Biochemist: The target is ribosomal protein S18 acetylase RimI from Actinomycetota: MPAAVVRPVSTVDDGLRAELLRCWTDVTNAGGAVGFVPPVTEDDVVPLLDKLLEGVHSGRDVLALLEVDGETAGFASVVGSLSPLRRHWGTVLRVQVHPSRQGQGLGRVLMDGVHRIARDRGWEFLHLTARGGTGVDRFYRGLGYVEVGRLPGAIRVAPGDDCDEIVMACRL

The starting nanobody is: EVQLVESGGGLVQPGRSLTLSCAASGFLARDFAMGWYRQAPGKQRELVAAIDGDATHYADSVKGRFTISRDNAKNSIYLQMNSLRPEDTALYYCAAEEKDTGDEYWGQGTQVTVSS

Here is the predicted structure of the unmutated complex.
Amino acid sequence: MPAAVVRPVSTVDDGLRAELLRCWTDVTNAGGAVGFVPPVTEDDVVPLLDKLLEGVHSGRDVLALLEVDGETAGFASVVGSLSPLRRHWGTVLRVQVHPSRQGQGLGRVLMDGVHRIARDRGWEFLHLTARGGTGVDRFYRGLGYVEVGRLPGAIRVAPGDDCDEIVMACRL
Amino acid sequence: EVQLVESGGGLVQPGRSLTLSCAASGFLARDFAMGWYRQAPGKQRELVAAIDGDATHYADSVKGRFTISRDNAKNSIYLQMNSLRPEDTALYYCAAEEKDTGDEYWGQGTQVTVSS
Repeated sequence: MPAAVVRPVSTVDDGLRAELLRCWTDVTNAGGAVGFVPPVTEDDVVPLLDKLLEGVHSGRDVLALLEVDGETAGFASVVGSLSPLRRHWGTVLRVQVHPSRQGQGLGRVLMDGVHRIARDRGWEFLHLTARGGTGVDRFYRGLGYVEVGRLPGAIRVAPGDDCDEIVMACRL
Repeated sequence: EVQLVESGGGLVQPGRSLTLSCAASGFLARDFAMGWYRQAPGKQRELVAAIDGDATHYADSVKGRFTISRDNAKNSIYLQMNSLRPEDTALYYCAAEEKDTGDEYWGQGTQVTVSS
């Protein structure tokens, strides 16, 4: 029985960095909505990964790492705020499960872990955006997220192919 | 150029007080969320106190002992640390967050050591 674990990461060494980079590149090229339009190389992903890691290493943000049998299978980040006025909200970004591990319910496992980590960190609400027309908004509804806004046609995935950006929020 | 410069760290005995200062340049402190983080050896960096306008926040471990404040004329924030304990020993960092972009800026840190 594969052992799936979701754990917070505050320090990312070179080995883990390489695994995250590969995961993000592979997810993107398999059609995942994680900040890029395919195709991408690892070099294309580096700047966004470095920005994610800066927030994690500074202590503002959290990286949730999904491991299966001790191997990286996916990750997500929760971006916080220094402001006392916004400290109770976190923004969930870059939710992904590696294509070789998809179809096994691990997206739910990852997000259950994200919610546990976010509660432990003291966040009371999370929000995220979902790309319309992919079915991913239904996945988040199953986790207790509700649509709180929609930007029609805000995401251009190809010429003539614009998707809604659906803003969703969850009380933890 | 955005810069944050901390000062006021040092070695103190338990039960004593220190005031940390963070002078900001390249931006107006009143327009940013600002705060203090600390990192003890072998531990994760943690938020100690934050200020945004008149709103403040403190970590549970320092409530009642530490006070954050801002002096707009000096473009600075301060951390008044009273009743210091050995567990307050850490490298203290000043941080600022731009409200529109979420961009973070950090000082180099100032060491506080609480020991007999």

Structural biologist: Every structure here is computed, and every binding outcome is inferred from those models rather than measured.

Biochemist: Numbering sequentially along each chain, what happens with nanobody Asp52 to Glu and Glu97 to Val?

Structural biologist: Predicted affinity falls sharply. Asp52 in CDR2 hydrogen-bonds to target Ser83. Glu97 in CDR3 forms a salt bridge with target Arg60 and hydrogen-bonds to Ser81 and the Leu82 backbone. Valine's side chain can do neither, but the variant has no reliable placement, and either substitution could be responsible. The starting design remains the current lead.

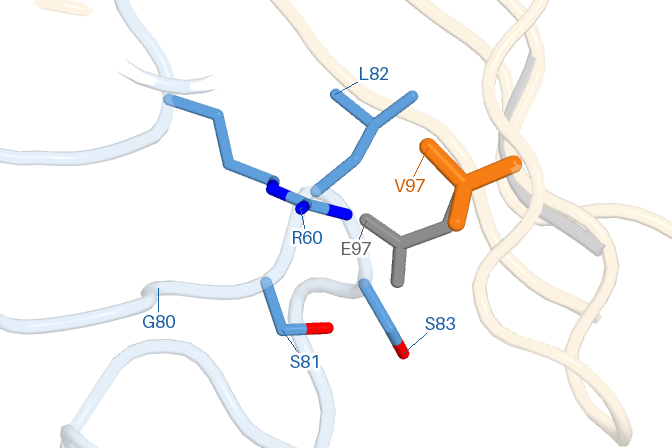
Glu97 to Val, overlaid on the earlier pose near target Arg60, Ser81 and Leu82, with the old side chain gray, the new one orange and target residues blue. Here and below, any dashes link polar atoms that lie close in one sampled model; only those that persist from model to model count as bonds in the text.

Biochemist: What about Ile51 to Tyr in CDR2?

Structural biologist: It is predicted to impair binding. Ile51 only grazes target Pro84, and the variant's position is uncertain, so the contacts don't explain the loss.

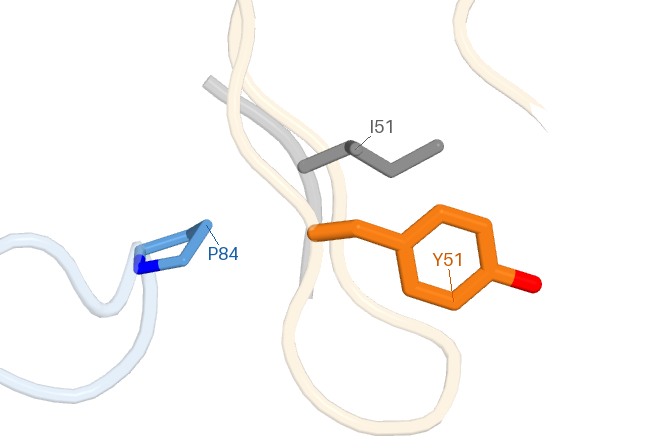
Ile51 to Tyr beside target Pro84.

Biochemist: And Thr56 to Ala, in the same loop?

Structural biologist: Predicted affinity is essentially unchanged. Either residue just brushes target Pro84, suggesting that threonine's hydroxyl adds little. The current lead keeps Thr56.

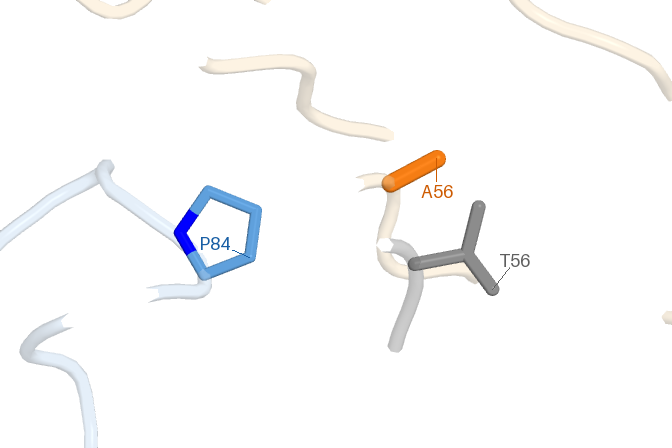
Thr56 to Ala near target Pro84.

Biochemist: What does Glu97 to His do alone?

Structural biologist: This design is predicted to bind far more weakly. It cannot be placed confidently, but histidine lacks the negative charge that pairs with target Arg60, and its ring probably cannot reproduce glutamate's hydrogen bonds to Ser81 and Leu82.

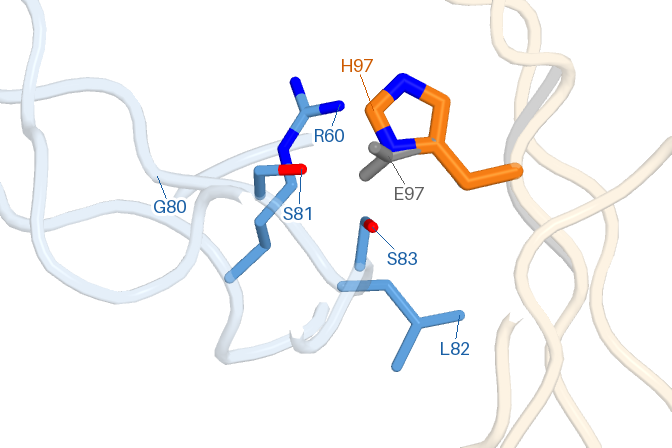
Glu97 to His, overlaid on the earlier pose near target Arg60, Ser81 and Leu82.

Biochemist: How about Asp52 to Asn with Thr56 to Val?

Structural biologist: The pair is expected to reduce affinity greatly. Asp52 lies against target Ser83 and Pro84, while Thr56 is peripheral. Neutral asparagine might be a poorer partner for Ser83, but with no dependable model of the complex, valine cannot be ruled out.

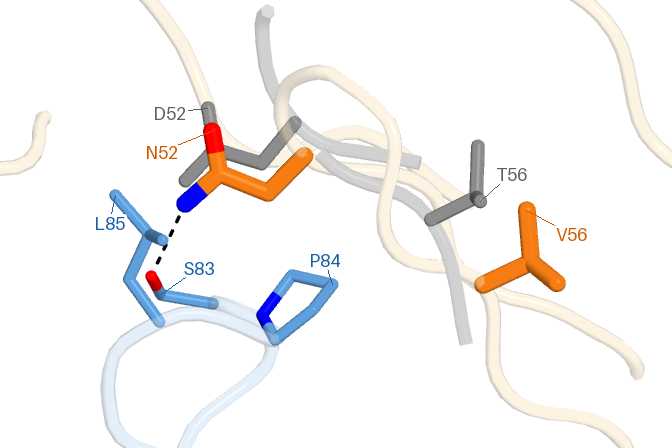
Asp52 to Asn and Thr56 to Val beside target Ser83, Pro84 and Leu85.

Biochemist: And Asp52 to Thr with Glu104 to Asp?

Structural biologist: Predicted affinity falls steeply. Glu104 in CDR3 hydrogen-bonds to target Ser58 and forms a salt bridge with Arg60. The shorter aspartate may not reach them, and threonine may lose the bond to target Ser83. The new contacts are unresolved, and the effects are inseparable.

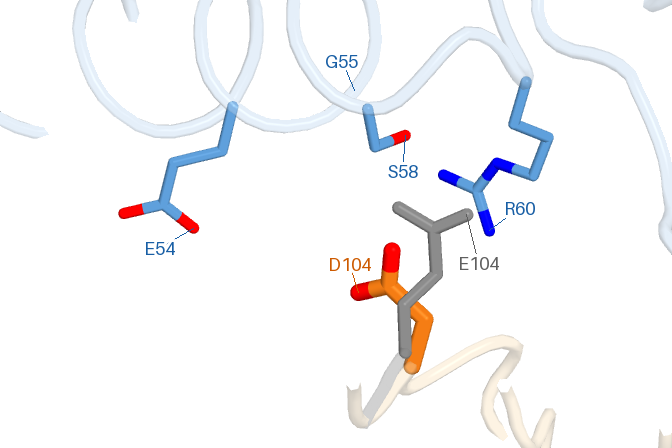
Glu104 to Asp, overlaid on the earlier pose near target Ser58 and Arg60.

Biochemist: What follows from Ala50 to Leu and Asp52 to Phe?

Structural biologist: They are predicted to impair binding severely. Ala50 in CDR2 nestles against target Leu82 and Pro84. Larger side chains may crowd this loop, and phenylalanine cannot keep aspartate's hydrogen bond, although no trustworthy pose shows which matters.

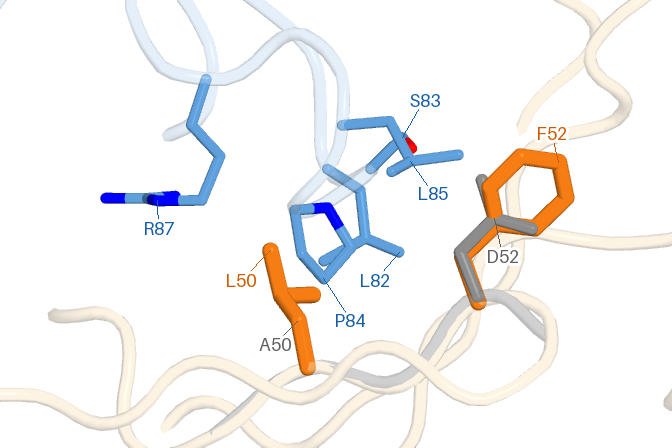
Ala50 to Leu and Asp52 to Phe, overlaid on the earlier pose near target Leu82, Ser83 and Pro84.

Biochemist: What about Glu104 to Leu?

Structural biologist: Predicted affinity rises, and this becomes the current lead. Leucine gives up the hydrogen bond to target Ser58 and the salt bridge with Arg60, yet still rests against that arginine. Nanobody Leu47 also shifts from target Arg87 to Leu82. Nonpolar contact with arginine's long side chain may be worth more here than polar bonds, which carry a cost in shedding water.

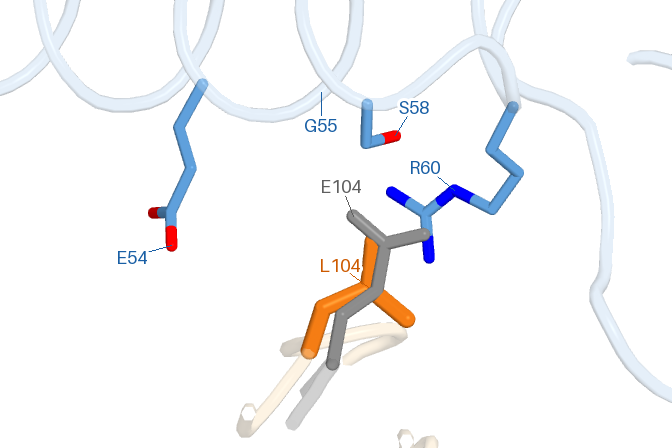
Glu104 to Leu beside target Ser58 and Arg60.

Biochemist: From there, what about Gly35 to Asp with Leu104 to Tyr?

Structural biologist: That design is predicted to bind much more weakly. Gly35 in CDR1 lightly touches target Leu82, so aspartate might put a charge beside a hydrophobic side chain. Tyrosine could also fit target Arg60 less well than leucine. Without a reliable pose, both ideas remain tentative.

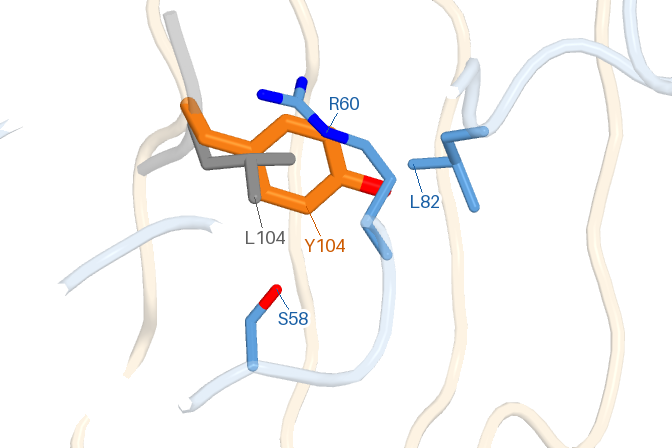
Leu104 to Tyr, overlaid on the earlier pose with target Ser58, Arg60 and Leu82.

Biochemist: And Ala96 to Ser in CDR3?

Structural biologist: Predicted binding holds about level. Both residues only skim target Leu82. Framework Gln44 loses its hydrogen bond to target Ser10, which suggests that bond is dispensable. The substitution is not carried forward.

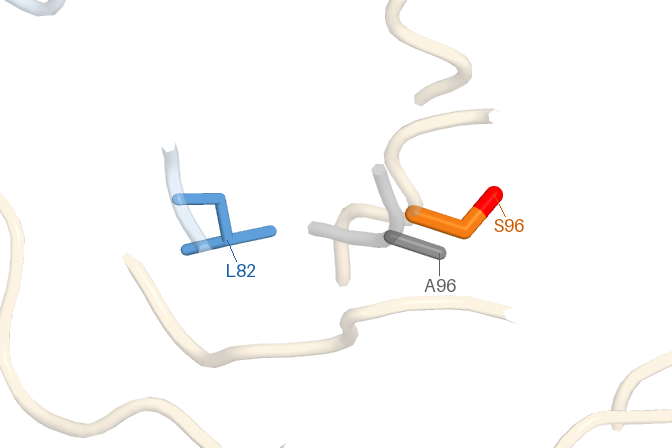
Ala96 to Ser near target Leu82.

Biochemist: How do Asp103 to Leu and Leu104 to Val fare?

Structural biologist: They are expected to reduce affinity substantially. Asp103's salt bridge with target Lys51 disappears, and its replacement finds no lasting contact. Valine, shorter than Leu104, scarcely reaches target Arg60. Either loss, or both, could account for the result.

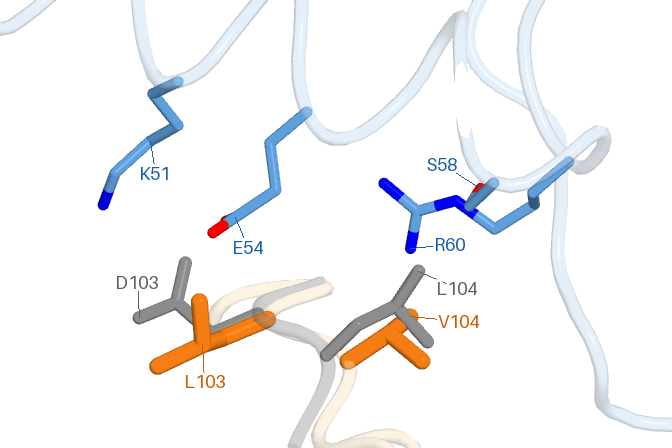
Asp103 to Leu and Leu104 to Val near target Lys51 and Arg60.

Biochemist: What about Asp54 to Gly with Gly102 to Lys?

Structural biologist: This design is predicted to bind more tightly, and both substitutions enter the current lead. Lys102 in CDR3 keeps glycine's backbone hydrogen bond to target Arg60, while adding packing against Val79 and a hydrogen bond to Ser81. Lysine's long chain and polar tip plausibly suit that mixed surface. Position 54 in CDR2 has no persistent contact either way, but glycine could influence the loop's shape, so neither substitution earns sole credit.

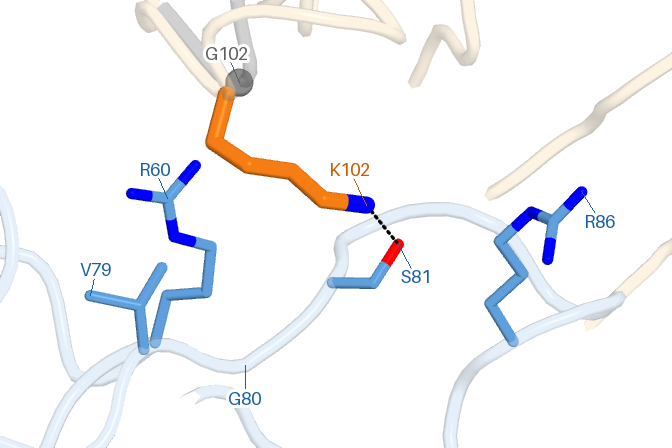
Gly102 to Lys beside target Arg60, Val79 and Ser81.

Biochemist: And Ala33 to Pro with Ala55 to Ser?

Structural biologist: Predicted affinity hardly moves. Position 33 in CDR1 still meets target Leu82 and Ser83, and position 55 in CDR2 still meets target Pro84 and Leu85. These compact replacements seem to do the same job, and the current lead retains both alanines.

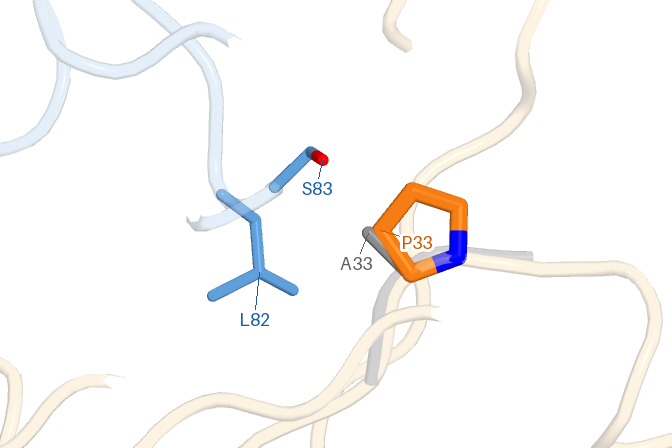
Ala33 to Pro beside target Leu82 and Ser83.

Biochemist: What does Ile51 to Thr do?

Structural biologist: It is predicted to leave binding much as it is, and Ile51 stays. Both residues make only glancing contact with target Pro84. Threonine branches like isoleucine, which may explain why it is tolerated where the larger tyrosine is not.

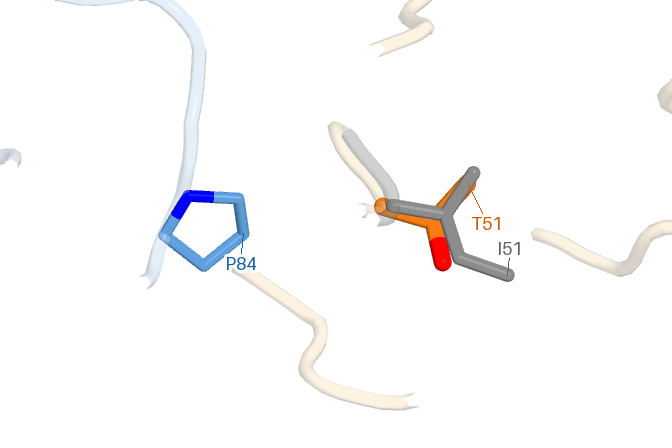
Ile51 to Thr near target Pro84.

Biochemist: How about Gly35 to Pro?

Structural biologist: Predicted affinity falls. Proline makes fuller contact with target Leu82 than glycine does, but nanobody Ala33, Leu47 and Ala50 all lose theirs. Filling this space apparently displaces Leu82 from its other partners.

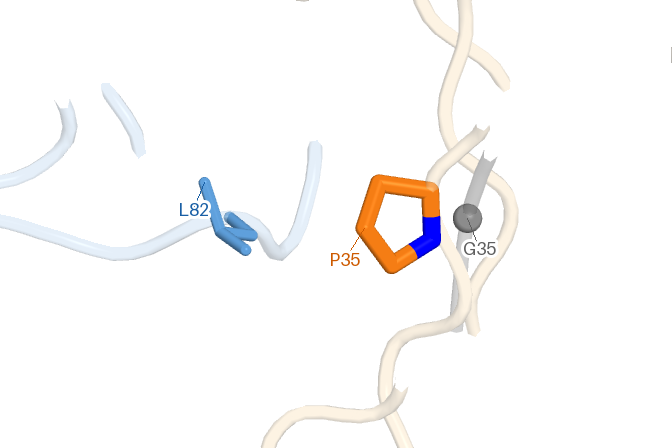
Gly35 to Pro beside target Leu82.

Biochemist: And Gly35 to Lys with Glu97 to Asp?

Structural biologist: The combination is predicted to impair binding greatly. Lysine would bring bulk and charge near target Leu82, while aspartate keeps glutamate's charge but may fall short of target Arg60 and Ser81. The complex is too uncertain to distinguish these possibilities.

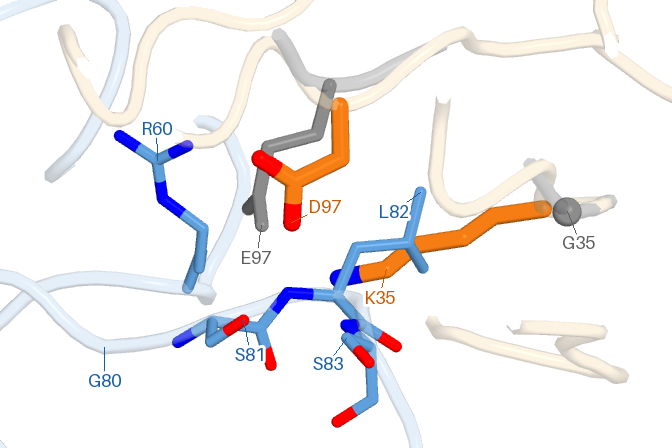
Gly35 to Lys and Glu97 to Asp, overlaid on the earlier pose near target Arg60, Ser81 and Leu82.

Biochemist: What happens with Gly35 to Met and Ala95 to Tyr?

Structural biologist: Predicted affinity falls a long way. Both new side chains press against target Leu82, which the originals only graze, and methionine also reaches Ser83. However, nanobody Ala33 loses both those target residues, and Leu47 moves from target Leu82 to Pro84. The added bulk seems to disturb the existing fit, though neither substitution is isolated.

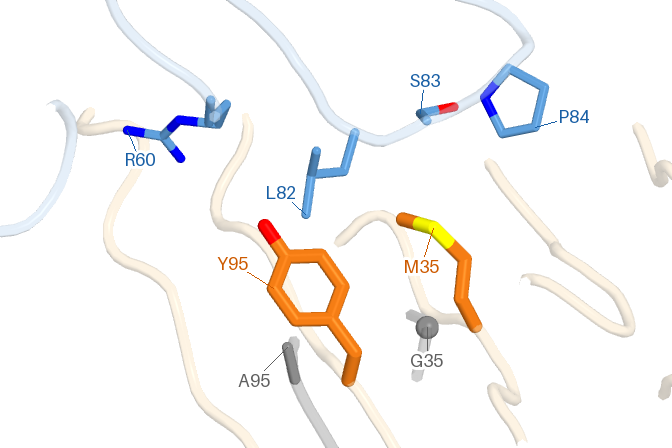
Gly35 to Met and Ala95 to Tyr near target Leu82, Ser83 and Pro84.

Biochemist: Which design comes out best overall?

Structural biologist: The one carrying Asp54 to Gly, Gly102 to Lys and Glu104 to Leu. It is predicted to bind far more tightly than the start, with moderate confidence in its modelled interface.

Its sequence is: EVQLVESGGGLVQPGRSLTLSCAASGFLARDFAMGWYRQAPGKQRELVAAIDGGATHYADSVKGRFTISRDNAKNSIYLQMNSLRPEDTALYYCAAEEKDTKDLYWGQGTQVTVSS

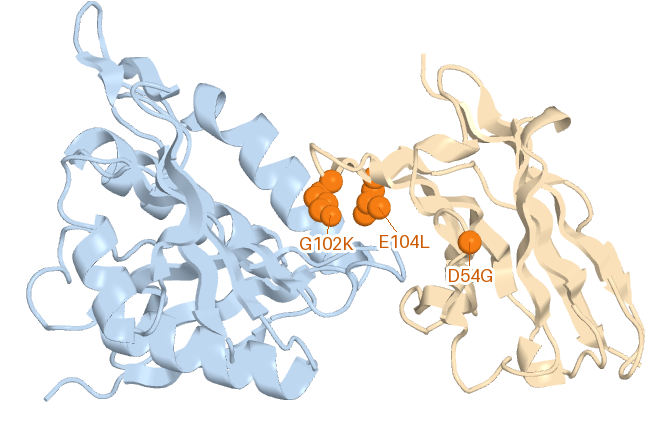
The whole final complex, with the target pale blue, the nanobody pale orange and side chains that differ from the start as orange spheres.

Biochemist: So what does this target want from a binder?

Structural biologist: The predictions favor a close fit around the target loop from Ser81 to Arg87. Nanobody Ala33, Tyr37, Leu47 and Ala50 give target Leu82 a largely nonpolar seat, with Gly35 apparently leaving it room, while nanobody Ala55 and His57 cover target Pro84.

Among polar contacts, glutamate at 97 has the clearest support, engaging target Arg60, Ser81 and the Leu82 backbone. Asp52, facing target Ser83, and Asp103, facing target Lys51, look worth keeping, though they change only in paired substitutions. Leucine is favored at 104 against target Arg60, as is lysine at 102, reaching target Val79 and Ser81, when accompanied by nanobody Gly54.

The predictions argue against replacing Glu97, putting tyrosine at 51, or adding bulk or charge around position 35, where a new contact with target Leu82 can come at the expense of its existing packing.